# Side-chain changes in a minibinder against a methyltransferase

The target is a methyltransferase, with this sequence: MSQAQLEPVVAPRPRGAAAPEAGRLSSYERSLGRSRESLMRKDRPRVFTMFGHEWDLFPEVFAPVYSPSTQVAVDFLDLARPGTHDGGSFLEMGCGTGLVAAMAVFAGYDRVVASDINRMAVANAAANAERHGLGDRLRAVHSDLFAGLEPGERFDVVFWSSNYVLAPADYSYRSPHEQAYVDPGYRTHRRYLTEAPLRVTPTGSALLHFSDRGDVPALYRIADECGRELRLVDAHRVRECEYGDDMVEHLLFEIVPRTA

The starting binder has this sequence: MSSSDEIREDLEELLEAFLDVYDRDGDGFSEEEKEQIEEFLEELEDFLDSDDSSNSDALNDFLWDMADFFIDRDDDLFDLVVAIFIRLR

Folding the sequences together gives this model.
């Protein structure tokens, strides 16, 4: 994805103010409920089909088939069609099953890293890389954000489809699966906003997939505290079928250094 | 070496590693965990005694269950189970 494709849209309006029901859906307790419901589904598959491919789904890994967020991420990054990208390098934080990272390879990226703090997700992404013959183009890495990567490693795209719902700072995860659903105190978001721009190539982009289920004003304040500017470069409203007819606005931010 | 022979070698390696973990750390498992481990050992021996090593759905389910069990209990065994699962892709 070139910088020209990430040109900022018009300055964002306070969309959260016009959608108070999205704020209720951003409650961390409701998000944790979605985590439990995903795990307890009788029809939870061990293999699923999405984007015309079959994917392994391992225990305790975020299931793309139960949420529109994965489709939205693929759309934001223009990965649905083969050959939409002509080489380059792509890093996904929080890769889950590795589906988005694999789609990046299919779309034309030639060096892709899929990372996750959940060891089961890393194993899941490695299994999907093998299933699709992605060999030396996709590497799955166990990492707490960037800590498990080589210090000088840089990418043309750094992407995180985040656990954008804010939980209290003292919340303790009950399982690794919950890490895909809430961020206590936005401490992981703070680290990502600080570190991701340091891991891009000179023409690359550090990207964050967020939504109005998160606390968008808090995200902007944290970015400012980290010396970063968030540019809204795309937005996509989707209907959340699992919890009624609520519309959720998904947001794609580019994270750039703030000029002094 | 045939695919069936490679799978058998993988399962023999898994059995050896499994018995080493059980012998070394068996007192660290709860009674419920020991019962599950014994069921895994029985299933693994059944796979090794069977001439039908190409029954990949049952083997995939078995490896899936072992990975789920060992992820928080033994890192080396988890890694071996995952490596076998990936090779079967």

None of these binders has been made or tested; all structures and outcomes are predictions.

## 1. Tyrosine in place of Trp64

With tyrosine in place of the binder's Trp64, the predicted interface is better than the starting design's, and the change is kept. Both residues rest against the target's Arg46, Phe58 and Pro59 and hydrogen-bond to its Leu57 backbone, so the contacts do not explain the gain.

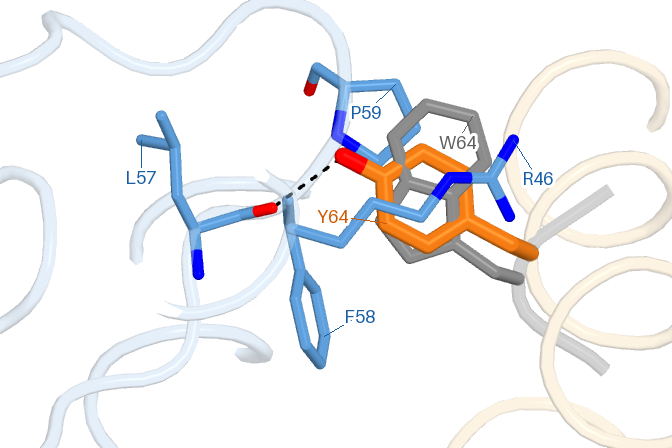
Tyrosine (orange) in place of Trp64 (gray), with target residues Arg46, Leu57, Phe58 and Pro59 (blue). Each close-up shows one of several predicted models, with close polar atoms joined by dashes; the text follows the consensus of the predictions, so the two can differ.

## 2. Isoleucine in place of Asn60

With isoleucine in place of the binder's Asn60, predicted binding is much weaker, and asparagine stays. Asparagine only grazes the target's Arg46, and isoleucine makes no lasting contact. Elsewhere, binder Asp65 loses its salt bridge to that arginine and binder Ile86 leaves target Ala126, suggesting a shift in how the binder sits.

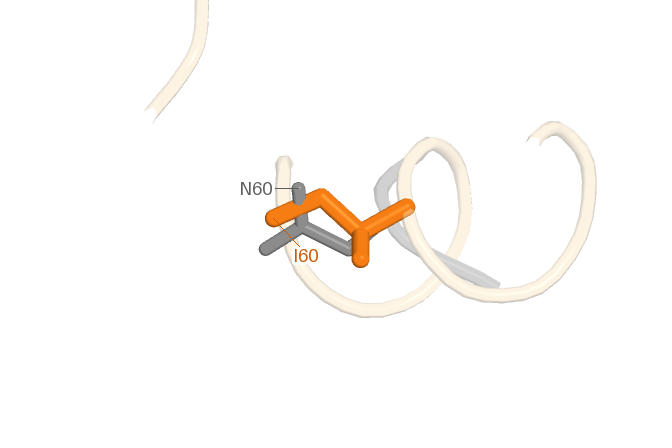
Isoleucine in place of Asn60, with no target residue near enough to draw.

## 3. Valine in place of Ile86

With valine in place of the binder's Ile86, the modelled association deteriorates, so the change is dropped. Both side chains meet Ala126, Ala127 and Glu130 on a target helix. Valine, one carbon smaller, may cover this surface less fully.

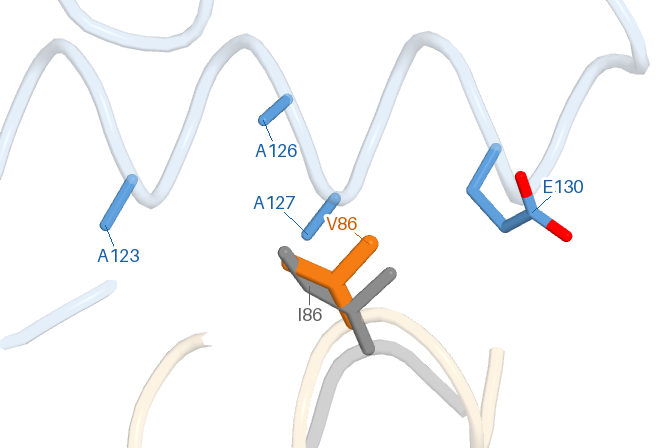
Valine in place of Ile86, beside target Ala123, Ala126, Ala127 and Glu130.

## 4. Glutamate in place of Asp61, leucine in place of Phe78

With glutamate in place of Asp61 and leucine in place of Phe78, the binder is expected to bind far less tightly, and neither change is kept. Previously, the aspartate forms a salt bridge with target Arg46, and the phenylalanine lies against target Arg119 and Met120. The variant cannot be placed reliably on the target, and either change could be responsible.

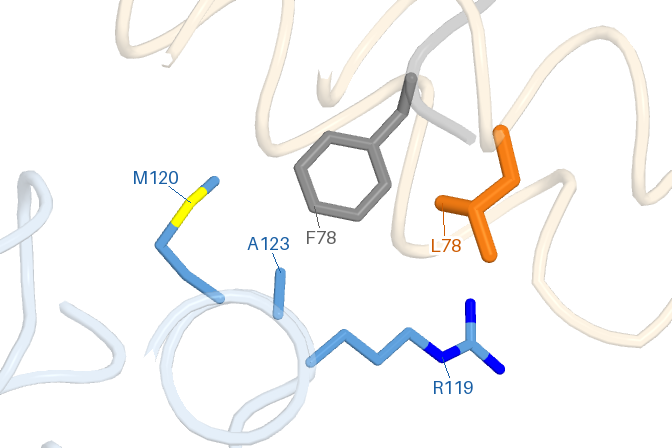
Leucine in place of Phe78, beside target Arg119, Met120 and Ala123.

## 5. Phenylalanine in place of Ile86

With phenylalanine in place of the binder's Ile86, the predicted interface is far worse than that of the best design so far. Isoleucine, which stays, fits against target Ala126, Ala127 and Glu130, whereas the variant has no dependable bound arrangement. Since smaller valine also loses ground, this site seems selective for size and shape.

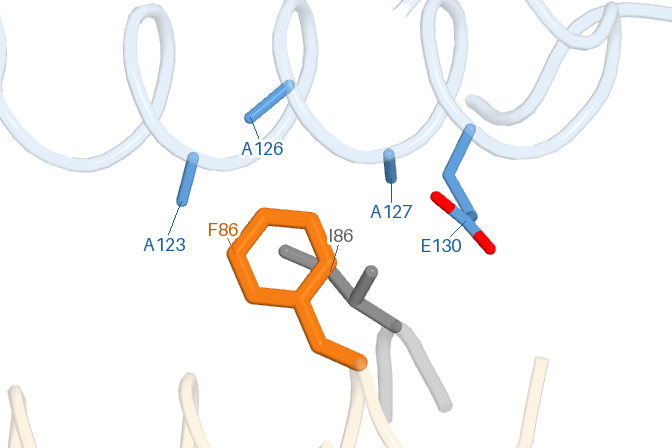
Phenylalanine in place of Ile86, beside target Ala123, Ala126, Ala127 and Glu130.

## 6. Valine in place of Ile71

With valine in place of the binder's Ile71, predicted binding is about the same, and the change is not adopted. This loop residue still touches target Met120 but gives up its packing and backbone hydrogen bond with target Arg119, which suggests those contacts add little.

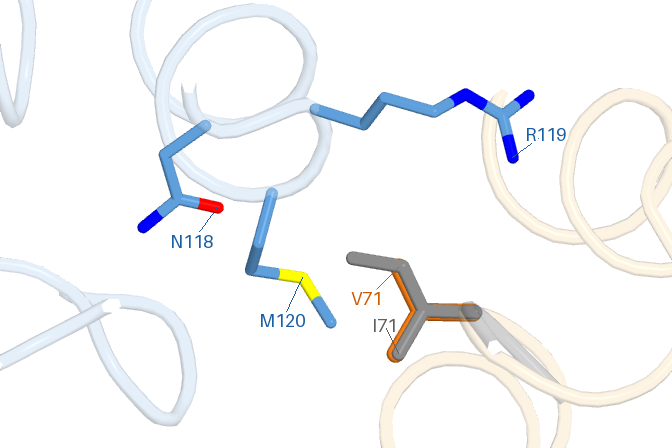
Valine in place of Ile71, beside target Asn118, Arg119 and Met120.

## 7. Leucine in place of Asp68, isoleucine in place of Phe78

With leucine in place of Asp68 and isoleucine in place of Phe78, the binder's modelled association deteriorates sharply, and both changes are dropped. The aspartate touches target Pro59, close to the like charge of target Glu60. Removing it might ease repulsion, yet the variant finds no convincing placement. As in variant 4, the ring against target Arg119 and Met120 is gone, though neither variant isolates that loss.

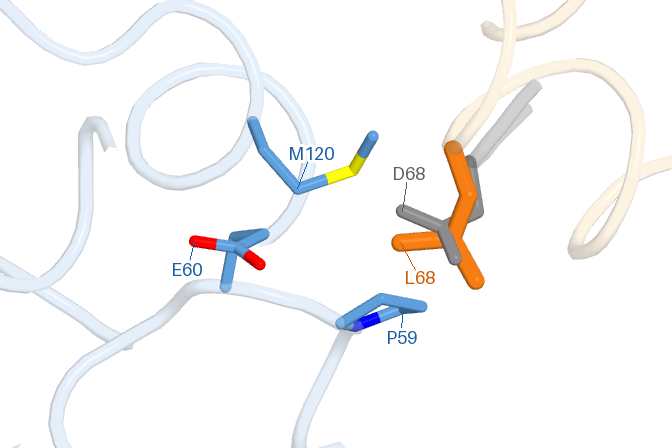
Leucine in place of Asp68, beside target Pro59, Glu60 and Met120.

## 8. Tryptophan in place of Phe78

With tryptophan in place of Phe78, the binder is expected to bind more tightly, and the change joins Tyr64 in the best design so far. The larger ring system keeps target Arg119 and Met120 and also reaches Ala123 on the same helix. This wider coverage plausibly outweighs the packing lost between binder Ile71 and target Arg119.

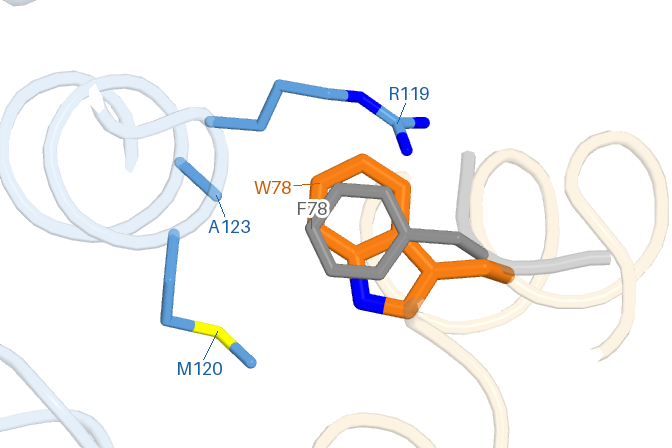
Tryptophan in place of Phe78, beside target Arg119, Met120 and Ala123.

## 9. Asparagine in place of Gly28

With asparagine in place of the binder's Gly28, the predicted interface roughly equals that of the best design so far, so glycine stays. Neither residue engages the target steadily from the binder's first helix. Binder Arg89 stops packing against target Asp56, at no evident cost.

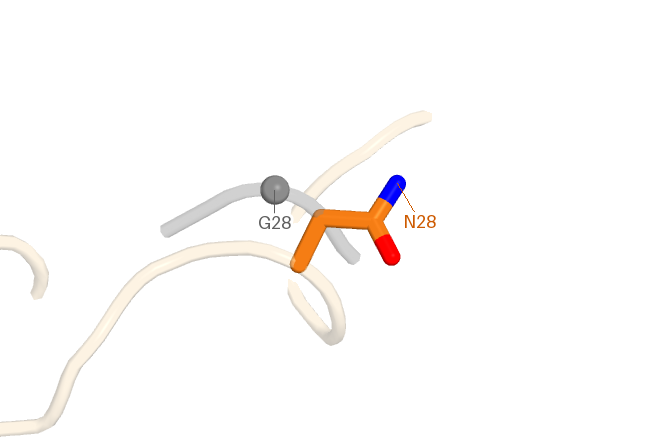
Asparagine in place of Gly28, with no target residue near enough to draw.

## 10. Glutamine in place of Arg89

With glutamine in place of the binder's Arg89, predicted binding is much weaker, and arginine stays. This terminal arginine forms a salt bridge with target Asp56 and lies along target Ala127, Glu130 and Arg131, despite the last one's positive charge. Glutamine is shorter and neutral and may replace neither role, though the variant's placement is too uncertain to tell.

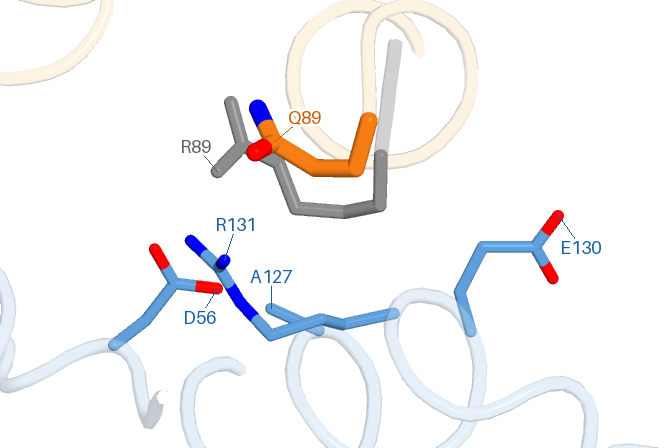
Glutamine in place of Arg89, overlaid on the earlier design's pose, beside target Asp56, Ala127, Glu130 and Arg131.

## 11. Glutamine in place of Asp72

With glutamine in place of the binder's Asp72, the modelled association deteriorates greatly, and the change is dropped. The aspartate has no persistent target contact, yet the variant lacks a reliable bound position. Contacts do not explain this; perhaps aspartate helps shape the binder's loop.

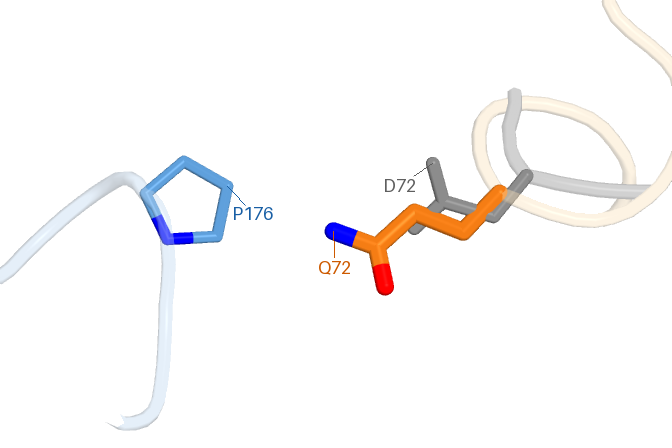
Glutamine in place of Asp72, near target Pro176.

## 12. Glutamate in place of Tyr64

With glutamate in place of Tyr64, the binder is expected to bind far less tightly, so tyrosine stays. An acid might seem a good partner for target Arg46, but no trustworthy complex emerges. Both tyrosine and tryptophan spread across target Arg46, Phe58 and Pro59 and can donate a hydrogen bond to the target's Leu57 backbone. Glutamate probably does neither.

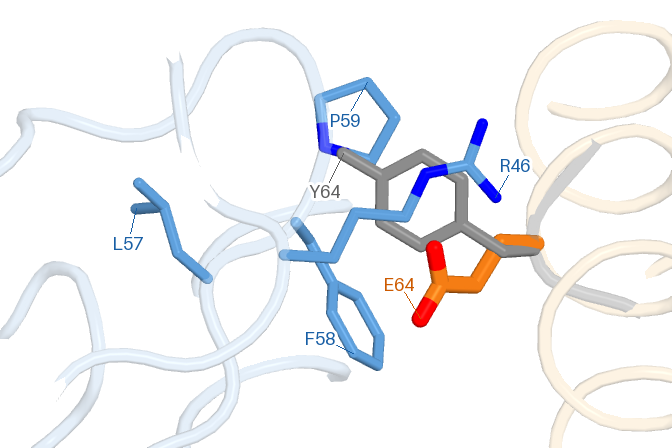
Glutamate in place of Tyr64, overlaid on the earlier design's pose, beside target Arg46, Leu57, Phe58 and Pro59.

## 13. Leucine in place of Phe18, phenylalanine in place of Ile71

With leucine in place of Phe18 and phenylalanine in place of Ile71, the binder's predicted interface is better than that of the best design so far, and both changes are kept. The new ring retains target Met120 and reaches target Pro176, while the backbone hydrogen bond to target Arg119 disappears, as does binder Arg89's packing against target Asp56. Binder position 18 has no stable target contact either way, so the ring is the likelier contributor, but neither change is tried alone.

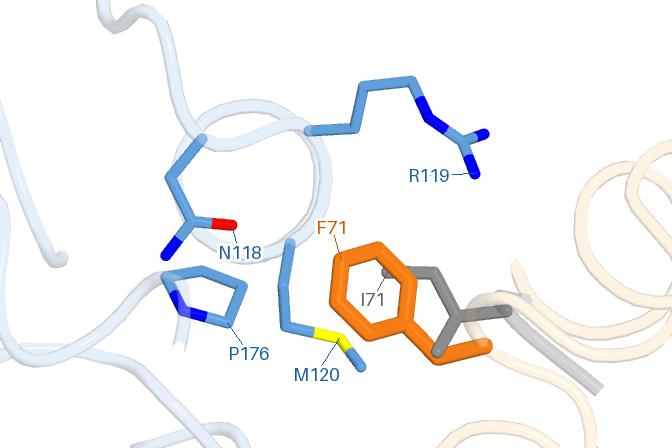
Phenylalanine in place of Ile71, beside target Asn118, Arg119, Met120 and Pro176.

## 14. Glutamine in place of Arg89, in the updated binder

With glutamine in place of the binder's Arg89, predicted binding is again much weaker, and arginine stays. Before the change, arginine still holds its salt bridge to target Asp56 and its contacts along the target helix. Afterward the binder's position is unresolved, so the changes at 18 and 71 do not appear to compensate.

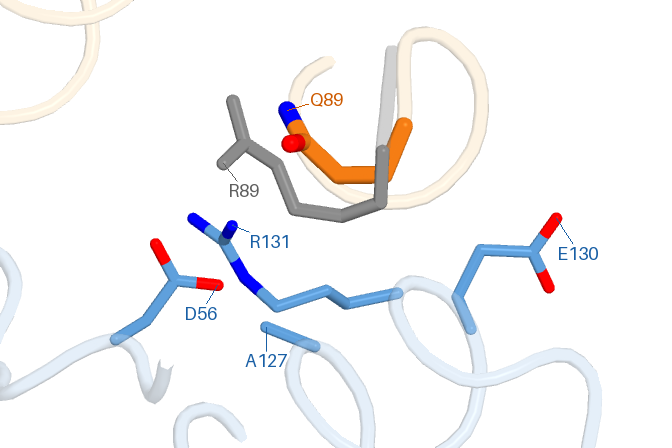
Glutamine in place of Arg89, superimposed on the earlier design's pose, with target Asp56, Ala127, Glu130 and Arg131.

## 15. Tyrosine in place of Phe85, leucine in place of Arg89

With tyrosine in place of Phe85 and leucine in place of Arg89, the binder's modelled association seems to hold, though neither change is adopted. Leucine loses the salt bridge but still covers target Ala127, Glu130 and Arg131, without the charge repulsion. Tyrosine keeps target Phe58, leaves target Ala127 and hydrogen-bonds to target Asp56. The pair may share out arginine's two jobs, but their separate effects are unknown.

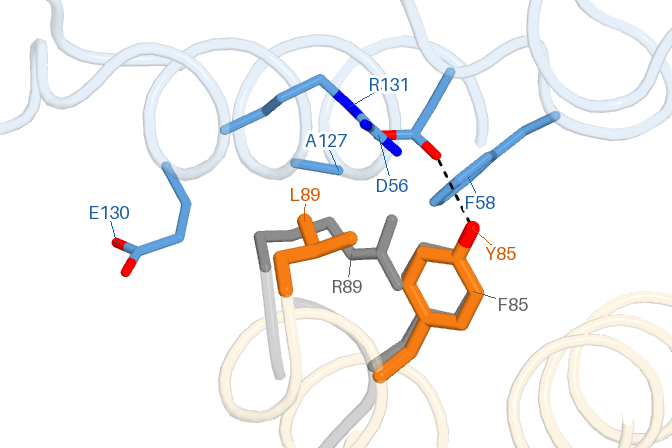
Tyrosine in place of Phe85 and leucine in place of Arg89, beside target Asp56, Phe58, Ala127, Glu130 and Arg131.

## 16. Isoleucine in place of Ala67

With isoleucine in place of Ala67, the binder is expected to bind more tightly, and the change is kept. Alanine only brushes target Met120, whereas isoleucine settles against both it and target Phe58, probably filling a hydrophobic gap. Binder Tyr64 also gains packing against target Leu57.

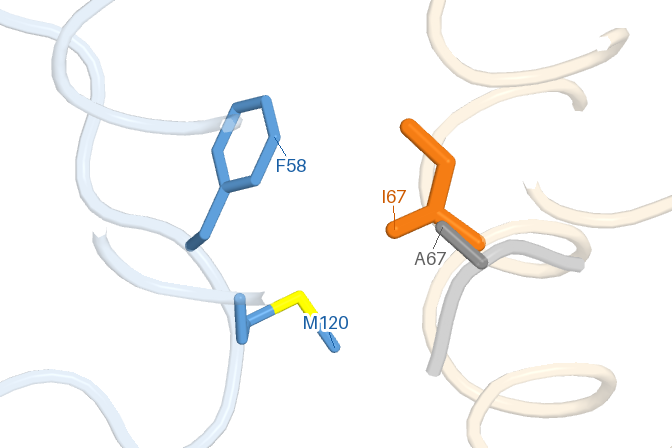
Isoleucine in place of Ala67, beside target Phe58 and Met120.

## What this target wants from a binder

The best design overall carries Leu18, Tyr64, Ile67, Phe71 and Trp78, and is predicted to bind far better than the starting design.

Its sequence: MSSSDEIREDLEELLEALLDVYDRDGDGFSEEEKEQIEEFLEELEDFLDSDDSSNSDALNDFLYDMIDFFFDRDDDLWDLVVAIFIRLR

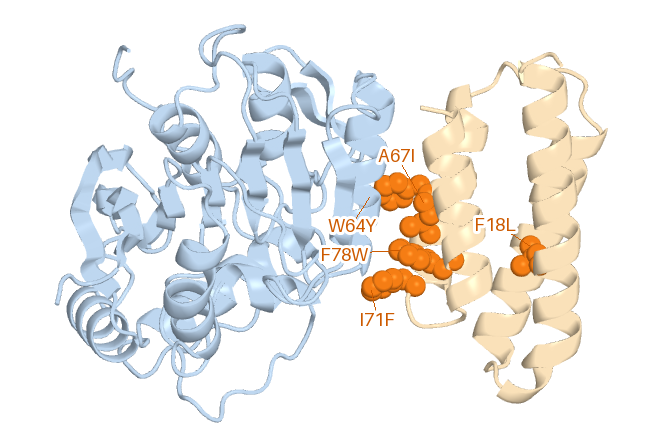
The whole final complex, with the target pale blue, the binder pale orange and the changed side chains as orange spheres.

The predictions favor an interface built on the binder's third and fourth helices and adjoining loops. At binder position 64, they favor an aromatic hydrogen-bond donor, with tyrosine ahead of tryptophan. Around target Met120, they favor large hydrophobic side chains: isoleucine at 67, tryptophan at 78 and possibly phenylalanine at 71. Binder Val82, Phe85 and Ile86 cover the target helix's alanines, with isoleucine the best size tried at 86.

Charged partners complete the modelled interface. Binder Asp61 and Asp65 pair with target Arg46, and binder Asp75 and Asp79 with target Arg119, although none is varied alone. Binder position 89 appears to need arginine, or leucine accompanied by tyrosine at 85; both arrangements cover the target helix and give target Asp56 a partner.

In the binder, the predictions argue against glutamate at 64, valine or phenylalanine at 86, glutamine at 89 and, less certainly, losing the ring at 78. They also disfavor isoleucine at 60 and glutamine at 72, so a position with little target contact is not necessarily free to change.